Substitutions in a minibinder against a Leptolyngbya phasin domain protein

The target is a phasin domain-containing protein from Leptolyngbya.

Target sequence: MVEPVSLTGAALMAIAASKFVEVAAEKAATVLGEGASAALLKQSGTQVDAMWQRVKRHFAPNQRAAGLLAQVEAGPPQSVQSAEAFNKLAVYLDDDLAESQHRALADELRQMAQQIVNIAVDMEQQTTTINAVAKDQARQMVVGRDANGTTNFGDGPP

Starting binder sequence: SPNLFAALLYAPPRDALRALKEEFRSGGEPKQEILAGIFTLLIRAFDDPEIRRELFELFRAVRQ

Structure prediction before any mutation:
Amino acid sequence: MVEPVSLTGAALMAIAASKFVEVAAEKAATVLGEGASAALLKQSGTQVDAMWQRVKRHFAPNQRAAGLLAQVEAGPPQSVQSAEAFNKLAVYLDDDLAESQHRALADELRQMAQQIVNIAVDMEQQTTTINAVAKDQARQMVVGRDANGTTNFGDGPP
Amino acid sequence: SPNLFAALLYAPPRDALRALKEEFRSGGEPKQEILAGIFTLLIRAFDDPEIRRELFELFRAVRQ
Repeated sequence: MVEPVSLTGAALMAIAASKFVEVAAEKAATVLGEGASAALLKQSGTQVDAMWQRVKRHFAPNQRAAGLLAQVEAGPPQSVQSAEAFNKLAVYLDDDLAESQHRALADELRQMAQQIVNIAVDMEQQTTTINAVAKDQARQMVVGRDANGTTNFGDGPP
Repeated sequence: SPNLFAALLYAPPRDALRALKEEFRSGGEPKQEILAGIFTLLIRAFDDPEIRRELFELFRAVRQ
């Protein structure tokens, strides 16, 4: 198990900002089909939103940071202005996380990141199961799941 | 590293994935930072099934 205790402000900022640069949970449901995988991805979005709101609350009294936050919220992928805003916010957050007066901020953000890691583990397990079932349906129900991926039992190619 | 995470958010997704794999392979970032990078790119590029597959493979390698 990997613990997020040592996550930098840059890493925490990146997780929190990830929702502004691409995929919504609704698109993920379309890609993976209905059910538990879509619910798990939607739950990740909830935690990402919570991280972003915590960051916004932390920086709310800082007028310089408020503009940078807005730039990240508005920027599309591959935006130079958004990347520059992100880099500045990442440095600000790193500096603040190093100060004992912001221990609660550090604890809260790192705990939220741990929840997201746990959700990612569930998504990885669900995706692995779905892919194994799809291959078996194409080739027949030869054997149960094989965690090490061995396919030497004479079944056809995947 | 702010440069890595800026790339994970804002560079083309295939380039970001390559950079993340290289950081893991070289040992240049702690595993916790690599996991944060995997999640960041997973959310960003979830609709790309090849990138998603490669990210889950990397995730398994990091988790050992």

All structures and effects on binding described here are computed predictions, not measurements.

The first candidate carries L35K, in the binder's third helix, where the leucine makes no lasting contact with the target. The substitution is predicted to be neutral. The lysine finds no partner either, which probably explains why the added charge matters so little. The starting design remains the current lead.

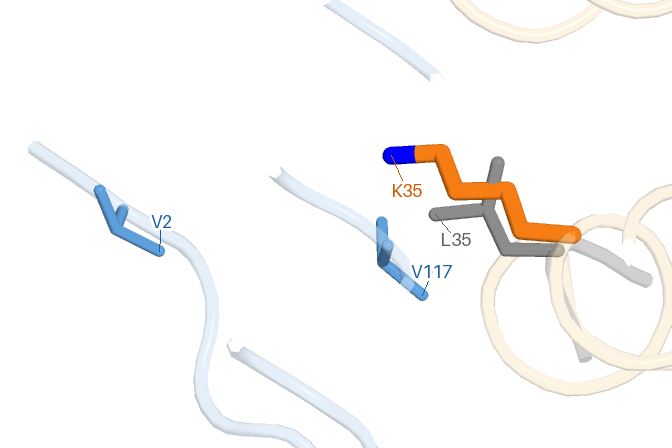
L35K near target V2 and V117, with the old side chain in gray, the new one in orange and target residues in blue. Only one of the repeated predictions is pictured each time, with dashes for its possible hydrogen bonds; the text goes by what most predictions agree on, which may be fewer bonds.

The next candidate combines Y10Q, I43L and F46E. Binder Y10, in the first helix, rests against target V21, S82, A83 and F86 and forms a backbone hydrogen bond with Q78. Binder I43, in the third helix, touches target S18, while the loop residue F46 lies against target A28, L32 and L41. This candidate is far inferior by the score and is dropped. It has no reliable pose. Making two aromatic residues polar plausibly strips away nonpolar packing, though the three effects cannot be separated.

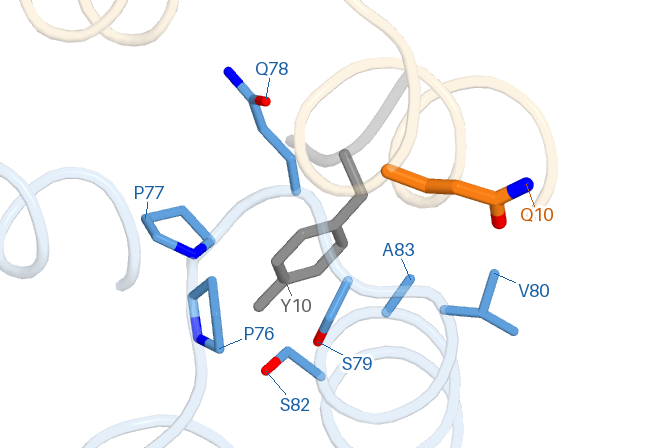
Y10Q beside target P76 to V80, S82 and A83.

Q32T shortens a third-helix residue that only grazes target E3, S6 and L7. The candidate is predicted to bind more weakly and is set aside. Threonine grazes the same residues, so the contacts do not explain the loss, although its branched side chain is generally less suited to a helix.

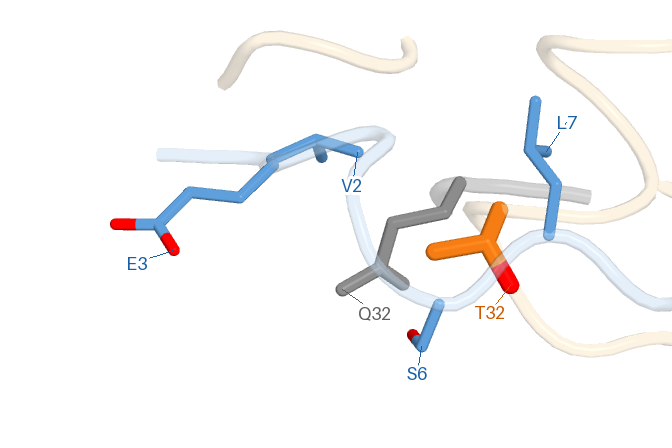
Q32T with target V2, E3, S6 and L7.

T40V, F56R and F59L are tested together. Binder T40, in the third helix, touches target A14. In the fourth helix, F56 covers target M123, E124 and T127, and F59 meets target A120, V121 and E124. The combination is predicted to be beneficial and becomes the current lead. V40 now reaches target I15 as well as A14, L59 keeps V121 and E124, and R56 only brushes E124. Binder R63 loses its salt bridge to E124. Trading threonine's hydroxyl for a methyl may suit the nonpolar surface at A14 and I15, but no single substitution can be credited.

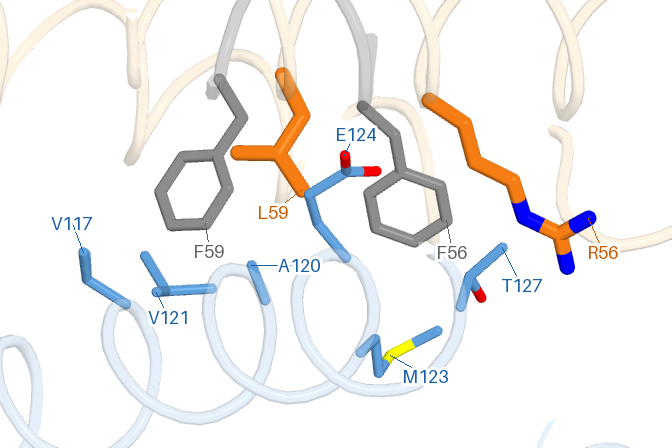
F59L and F56R facing target V117, A120, V121, M123, E124 and T127.

E33L replaces a third-helix glutamate that sits against target T8 and hydrogen bonds to both its side chain and its backbone. The predicted effect is strongly deleterious, and the glutamate stays. Leucine touches only target L7 and cannot make those hydrogen bonds. In this binder, that probably leaves the target's N-terminal loop less well held.

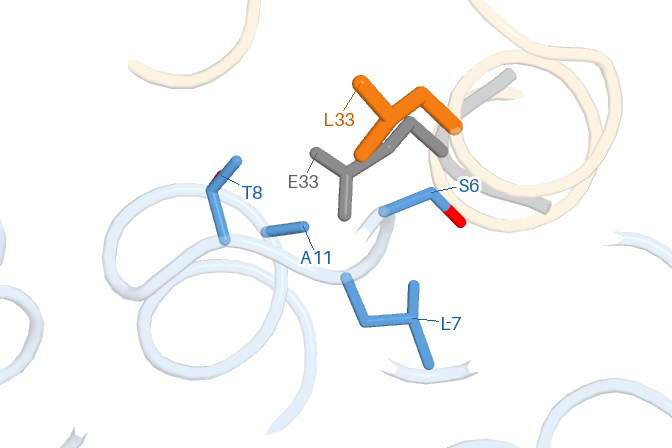
E33L next to target S6, L7, T8 and A11.

Y10L alters the binder tyrosine that, in the current lead, contacts target V21, S79, S82, A83 and F86. By the score the candidate is far inferior, so it is discarded. No dependable pose emerges. Leucine is nonpolar but smaller, which suggests that this site needs the breadth of a ring, consistent with the earlier candidate containing Y10Q.

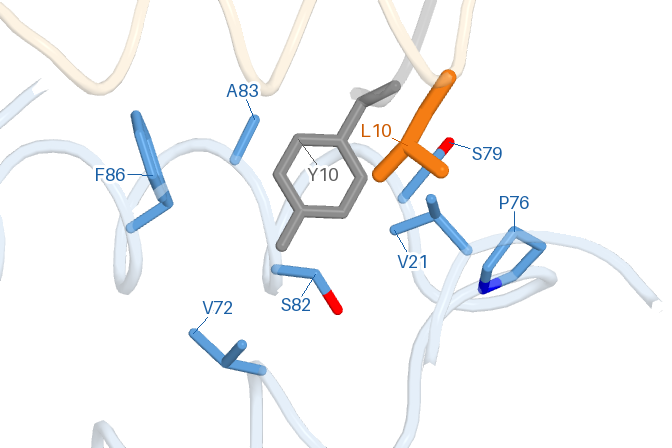
Y10L overlaid on the lead's pose, among target V21, S79, S82, A83 and F86.

E33R reverses the charge of the binder residue hydrogen bonded to target T8. Much weaker binding is predicted, and the lead is unchanged. The complex cannot be placed with confidence. Arginine is polar, but its side chain donates hydrogen bonds, so it probably cannot stand in for a carboxylate that accepts them from T8.

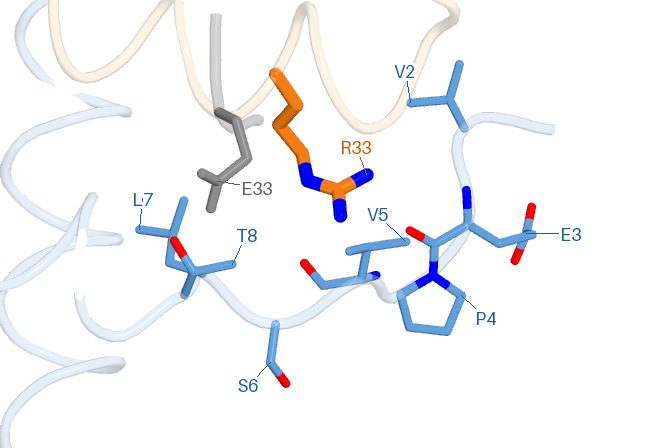
E33R overlaid on the lead's pose, along target V2 to T8.

F5I changes a first-helix phenylalanine nestled among target A10, A11, A14 and F86. It is predicted to be strongly deleterious and is not kept. Isoleucine no longer reaches A14, and binder P2, A6 and Y10 lose contact with target A10, F86 and V21, respectively. A side chain that branches close to the backbone may fit this site poorly and unsettle the whole helix.

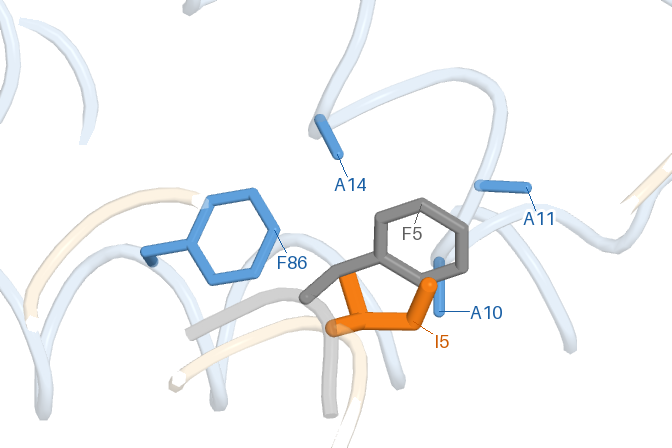
F5I among target A10, A11, A14 and F86.

I43R puts a long, charged side chain in the third helix, where the lead's isoleucine touches only target A24. The candidate is predicted to bind more tightly and takes over as the current lead. R43 forms a salt bridge with target E22, hydrogen bonds to S18 and S44, lies against V48 and makes a backbone hydrogen bond with V23. Binder D47 also gains contact with target V23. The likely reason is that arginine reaches polar partners that isoleucine cannot satisfy, while its hydrocarbon stem still provides packing.

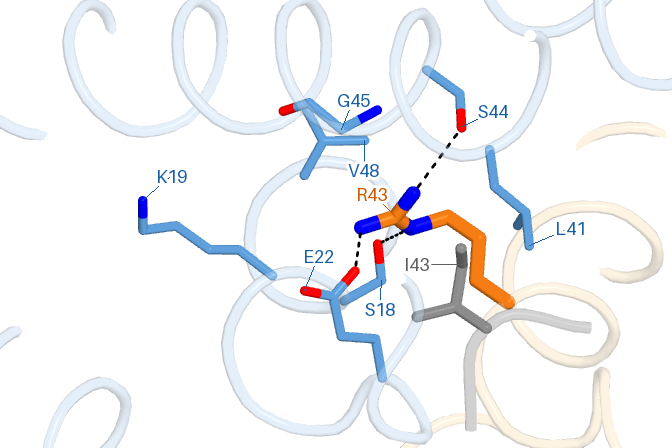
I43R with target S18, E22, S44, V48 and their neighbors.

Another candidate joins L9R, P12N and F39E. Binder L9, in the first helix, lies against target A14, A17, S18 and F86, and the loop residue P12 skims target Q78. Binder F39, in the third helix, sits among target I15, S44, V48, I116 and A120. The set is far inferior by the score and is rejected. Its pose is too uncertain to interpret. Placing charges in two largely nonpolar sites is a plausible cause, though neither is tested alone.

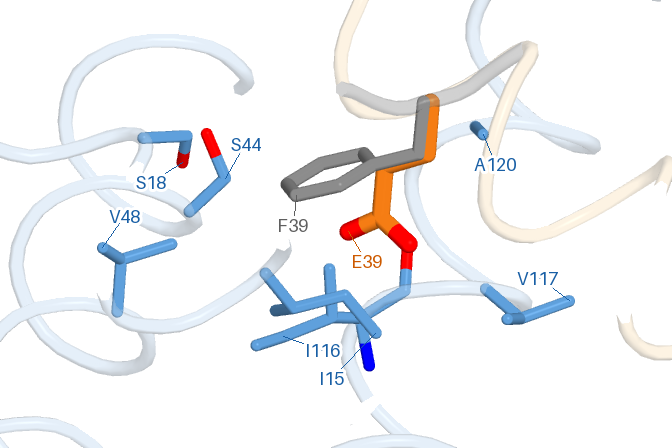
F39E overlaid on the lead's pose, surrounded by target I15, S44, V48, I116 and A120.

E33P, F46L, R52D and R63L come next. Binder E33 hydrogen bonds to target T8, and F46 contacts target L32, S37 and L41. In the fourth helix, R52 lightly touches target L32 and S37, and R63 is at the edge of target V121, E124 and Q125. This candidate is predicted to bind far more weakly and goes no further. It yields no trustworthy pose. Proline could distort the third helix as well as remove the bonds to T8, and leucine may underfill the F46 site, but the cause is unresolved.

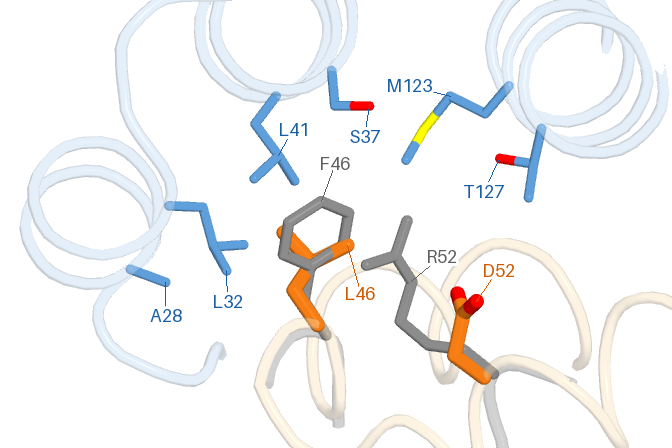
F46L and R52D overlaid on the lead's pose, near target A28, L32, S37, L41 and M123.

The following candidate carries A6Q, A11S, F39M and R56Y. Binder A6, in the first helix, touches target F86, and binder A11, in a loop, grazes target Q78. Binder F39 occupies the site lined by target I15, S44, V48, I116 and A120, while R56 leans on target E124. Together they are superior by the score, and all four pass into the current lead.

Q6 keeps the F86 contact and hydrogen bonds to target N87 and the backbone of A83, whereas S11 has no stable partner. M39 settles against target I116, I119 and A120. Y56 covers target M123, E124 and T127, as the original phenylalanine did. Binder L59 and R60 gain contact with target A120 and E124, respectively, while Y10 loses its backbone bond to Q78. The new hydrogen bonds and the restored ring may both help, but their shares are unknown.

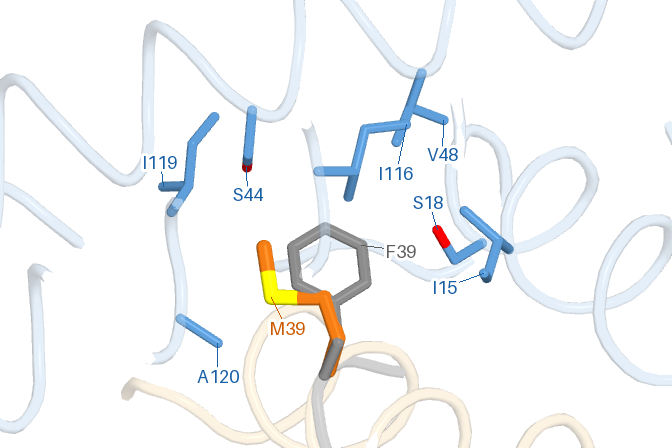
F39M amid target I15, S44, V48, I116, I119 and A120.

S1I changes the binder's N-terminal residue, which has only a glancing contact with target A10. The prediction is neutral, and the lead keeps its serine. Isoleucine makes no persistent contact, and binder P2 slips away from A10. This end of the chain seems to contribute little as it stands.

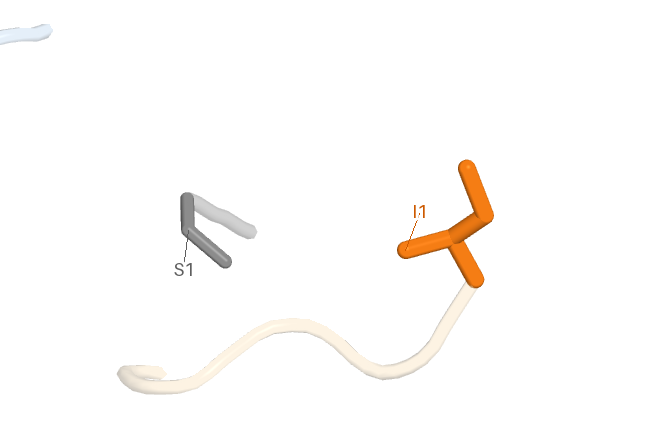
S1I with the earlier binder overlaid on the new pose and no target residue close enough to draw.

F5V, Q6F, R43K and R44E are introduced together. Binder F5 contacts target A10, A11, A14 and F86, and Q6 hydrogen bonds to target A83 and N87. Binder R43 engages target S18, E22 and S44, while its helix neighbor R44 rests on target V21. The predicted result is strongly deleterious, so none is adopted. No credible pose is found. Valine branches as isoleucine does, phenylalanine lacks glutamine's hydrogen-bonding groups, and lysine offers fewer donors than arginine. Any of these, or the charge reversal at 44, could contribute.

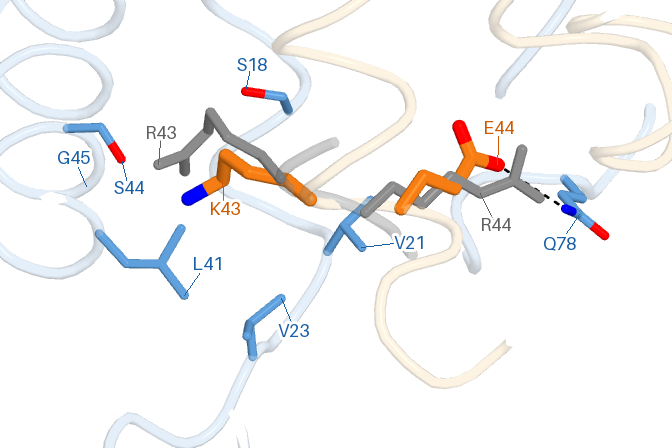
R43K and R44E near target S18, V21, V23, L41 and S44.

F5L returns to the binder phenylalanine among target A10, A11, A14 and F86. The candidate is about level by the score, and F5 is retained. Leucine keeps all of those contacts. Binder Y10, A36 and V40 gain contact with target V21, A11 and S18, respectively, while P2 leaves A10 and E33 loses its hydrogen bonds to T8. The contrast with F5I, although in an earlier lead, suggests that shape matters more than aromaticity here: leucine branches farther from the backbone and still reaches A14.

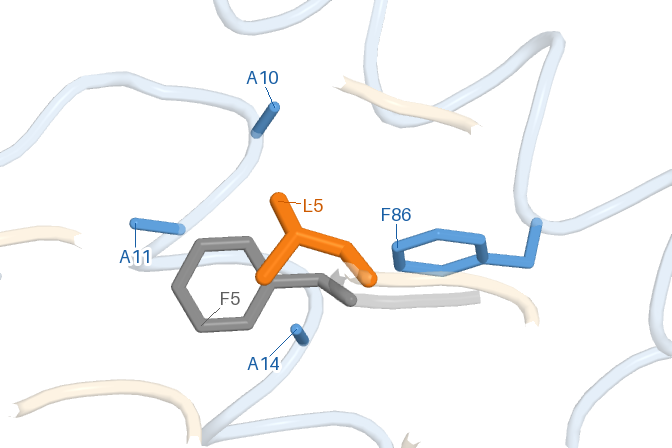
F5L with target A10, A11, A14 and F86.

P2V, E33L and V62L form the next candidate. Binder P2, at the start of the first helix, touches target A10, E33 hydrogen bonds to target T8, and V62, in the fourth helix, has no regular target contact. The combination is predicted to be neutral and does not replace the lead. V2 reaches target N87 and A90 as well as A10, L33 lies against target L7 and T8, and L62 remains unengaged. Binder F46 picks up target V31. E33L alone was strongly deleterious in an earlier lead, so the bonds to T8 appear dispensable in some settings. The packing of V2, or substitutions adopted since then, may compensate.

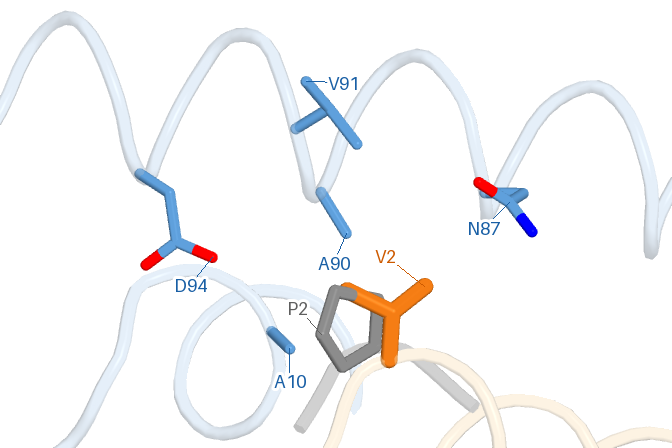
P2V beside target A10, N87, A90, V91 and D94.

R52K swaps one positive residue for another at a fourth-helix position that now has no consistent target contact. Predicted binding is essentially unchanged, and the arginine stays. Lysine just brushes target V31, while binder F46 loses contact with target L32. A conservative change at the rim probably has little to disturb.

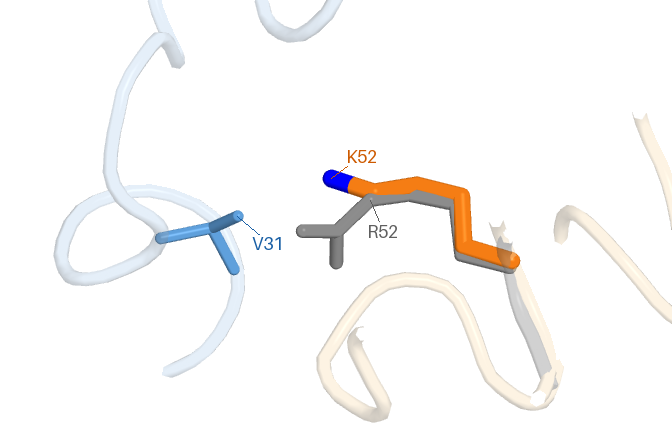
R52K near target V31.

The best design overall is the current lead, which differs from the start by A6Q, A11S, F39M, T40V, I43R, F56Y and F59L. It is far superior to the starting design by the score, and its interface is predicted with confidence.

Final binder sequence: SPNLFQALLYSPPRDALRALKEEFRSGGEPKQEILAGIMVLLRRAFDDPEIRRELYELLRAVRQ

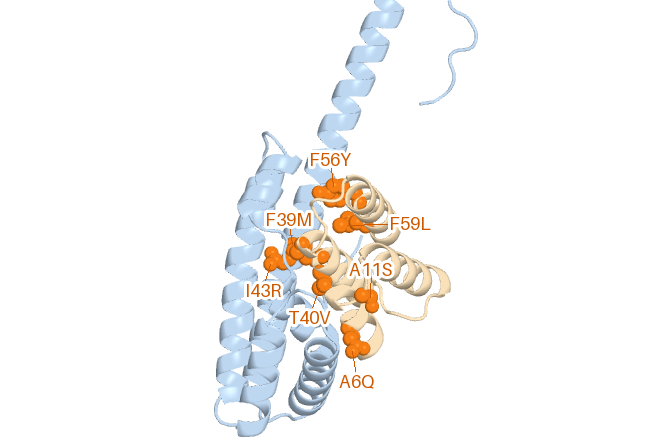
The final complex, with the target in pale blue, the binder in pale orange and side chains that differ from the start as orange spheres.

For this target, the predictions favor broad nonpolar packing supported by well-placed polar groups. In the binder's first helix, they favor phenylalanine or leucine at 5, leucine at 9 and tyrosine at 10, covering the target surface around A14 and F86. Arginine at binder position 43, facing target S18, E22 and S44, is the only substitution predicted to be beneficial on its own. Glutamate at 33 is the safest partner for target T8, though leucine is tolerated in one combination.

Evidence for the other binder positions comes from grouped substitutions. It favors glutamine at 6 toward target A83 and N87, methionine at 39 against I116 to A120, valine at 40 against A14 and I15, and phenylalanine at 46 against L32 and L41. Tyrosine at 56 and leucine at 59 cover the target helix from A120 to T127.

The predictions argue against isoleucine at binder position 5, leucine at 10, threonine at 32 and arginine at 33 and, less directly, against charges at 9, 39 and 46. The changes tried alone at the peripheral positions 1, 35 and 52 bring no predicted gain.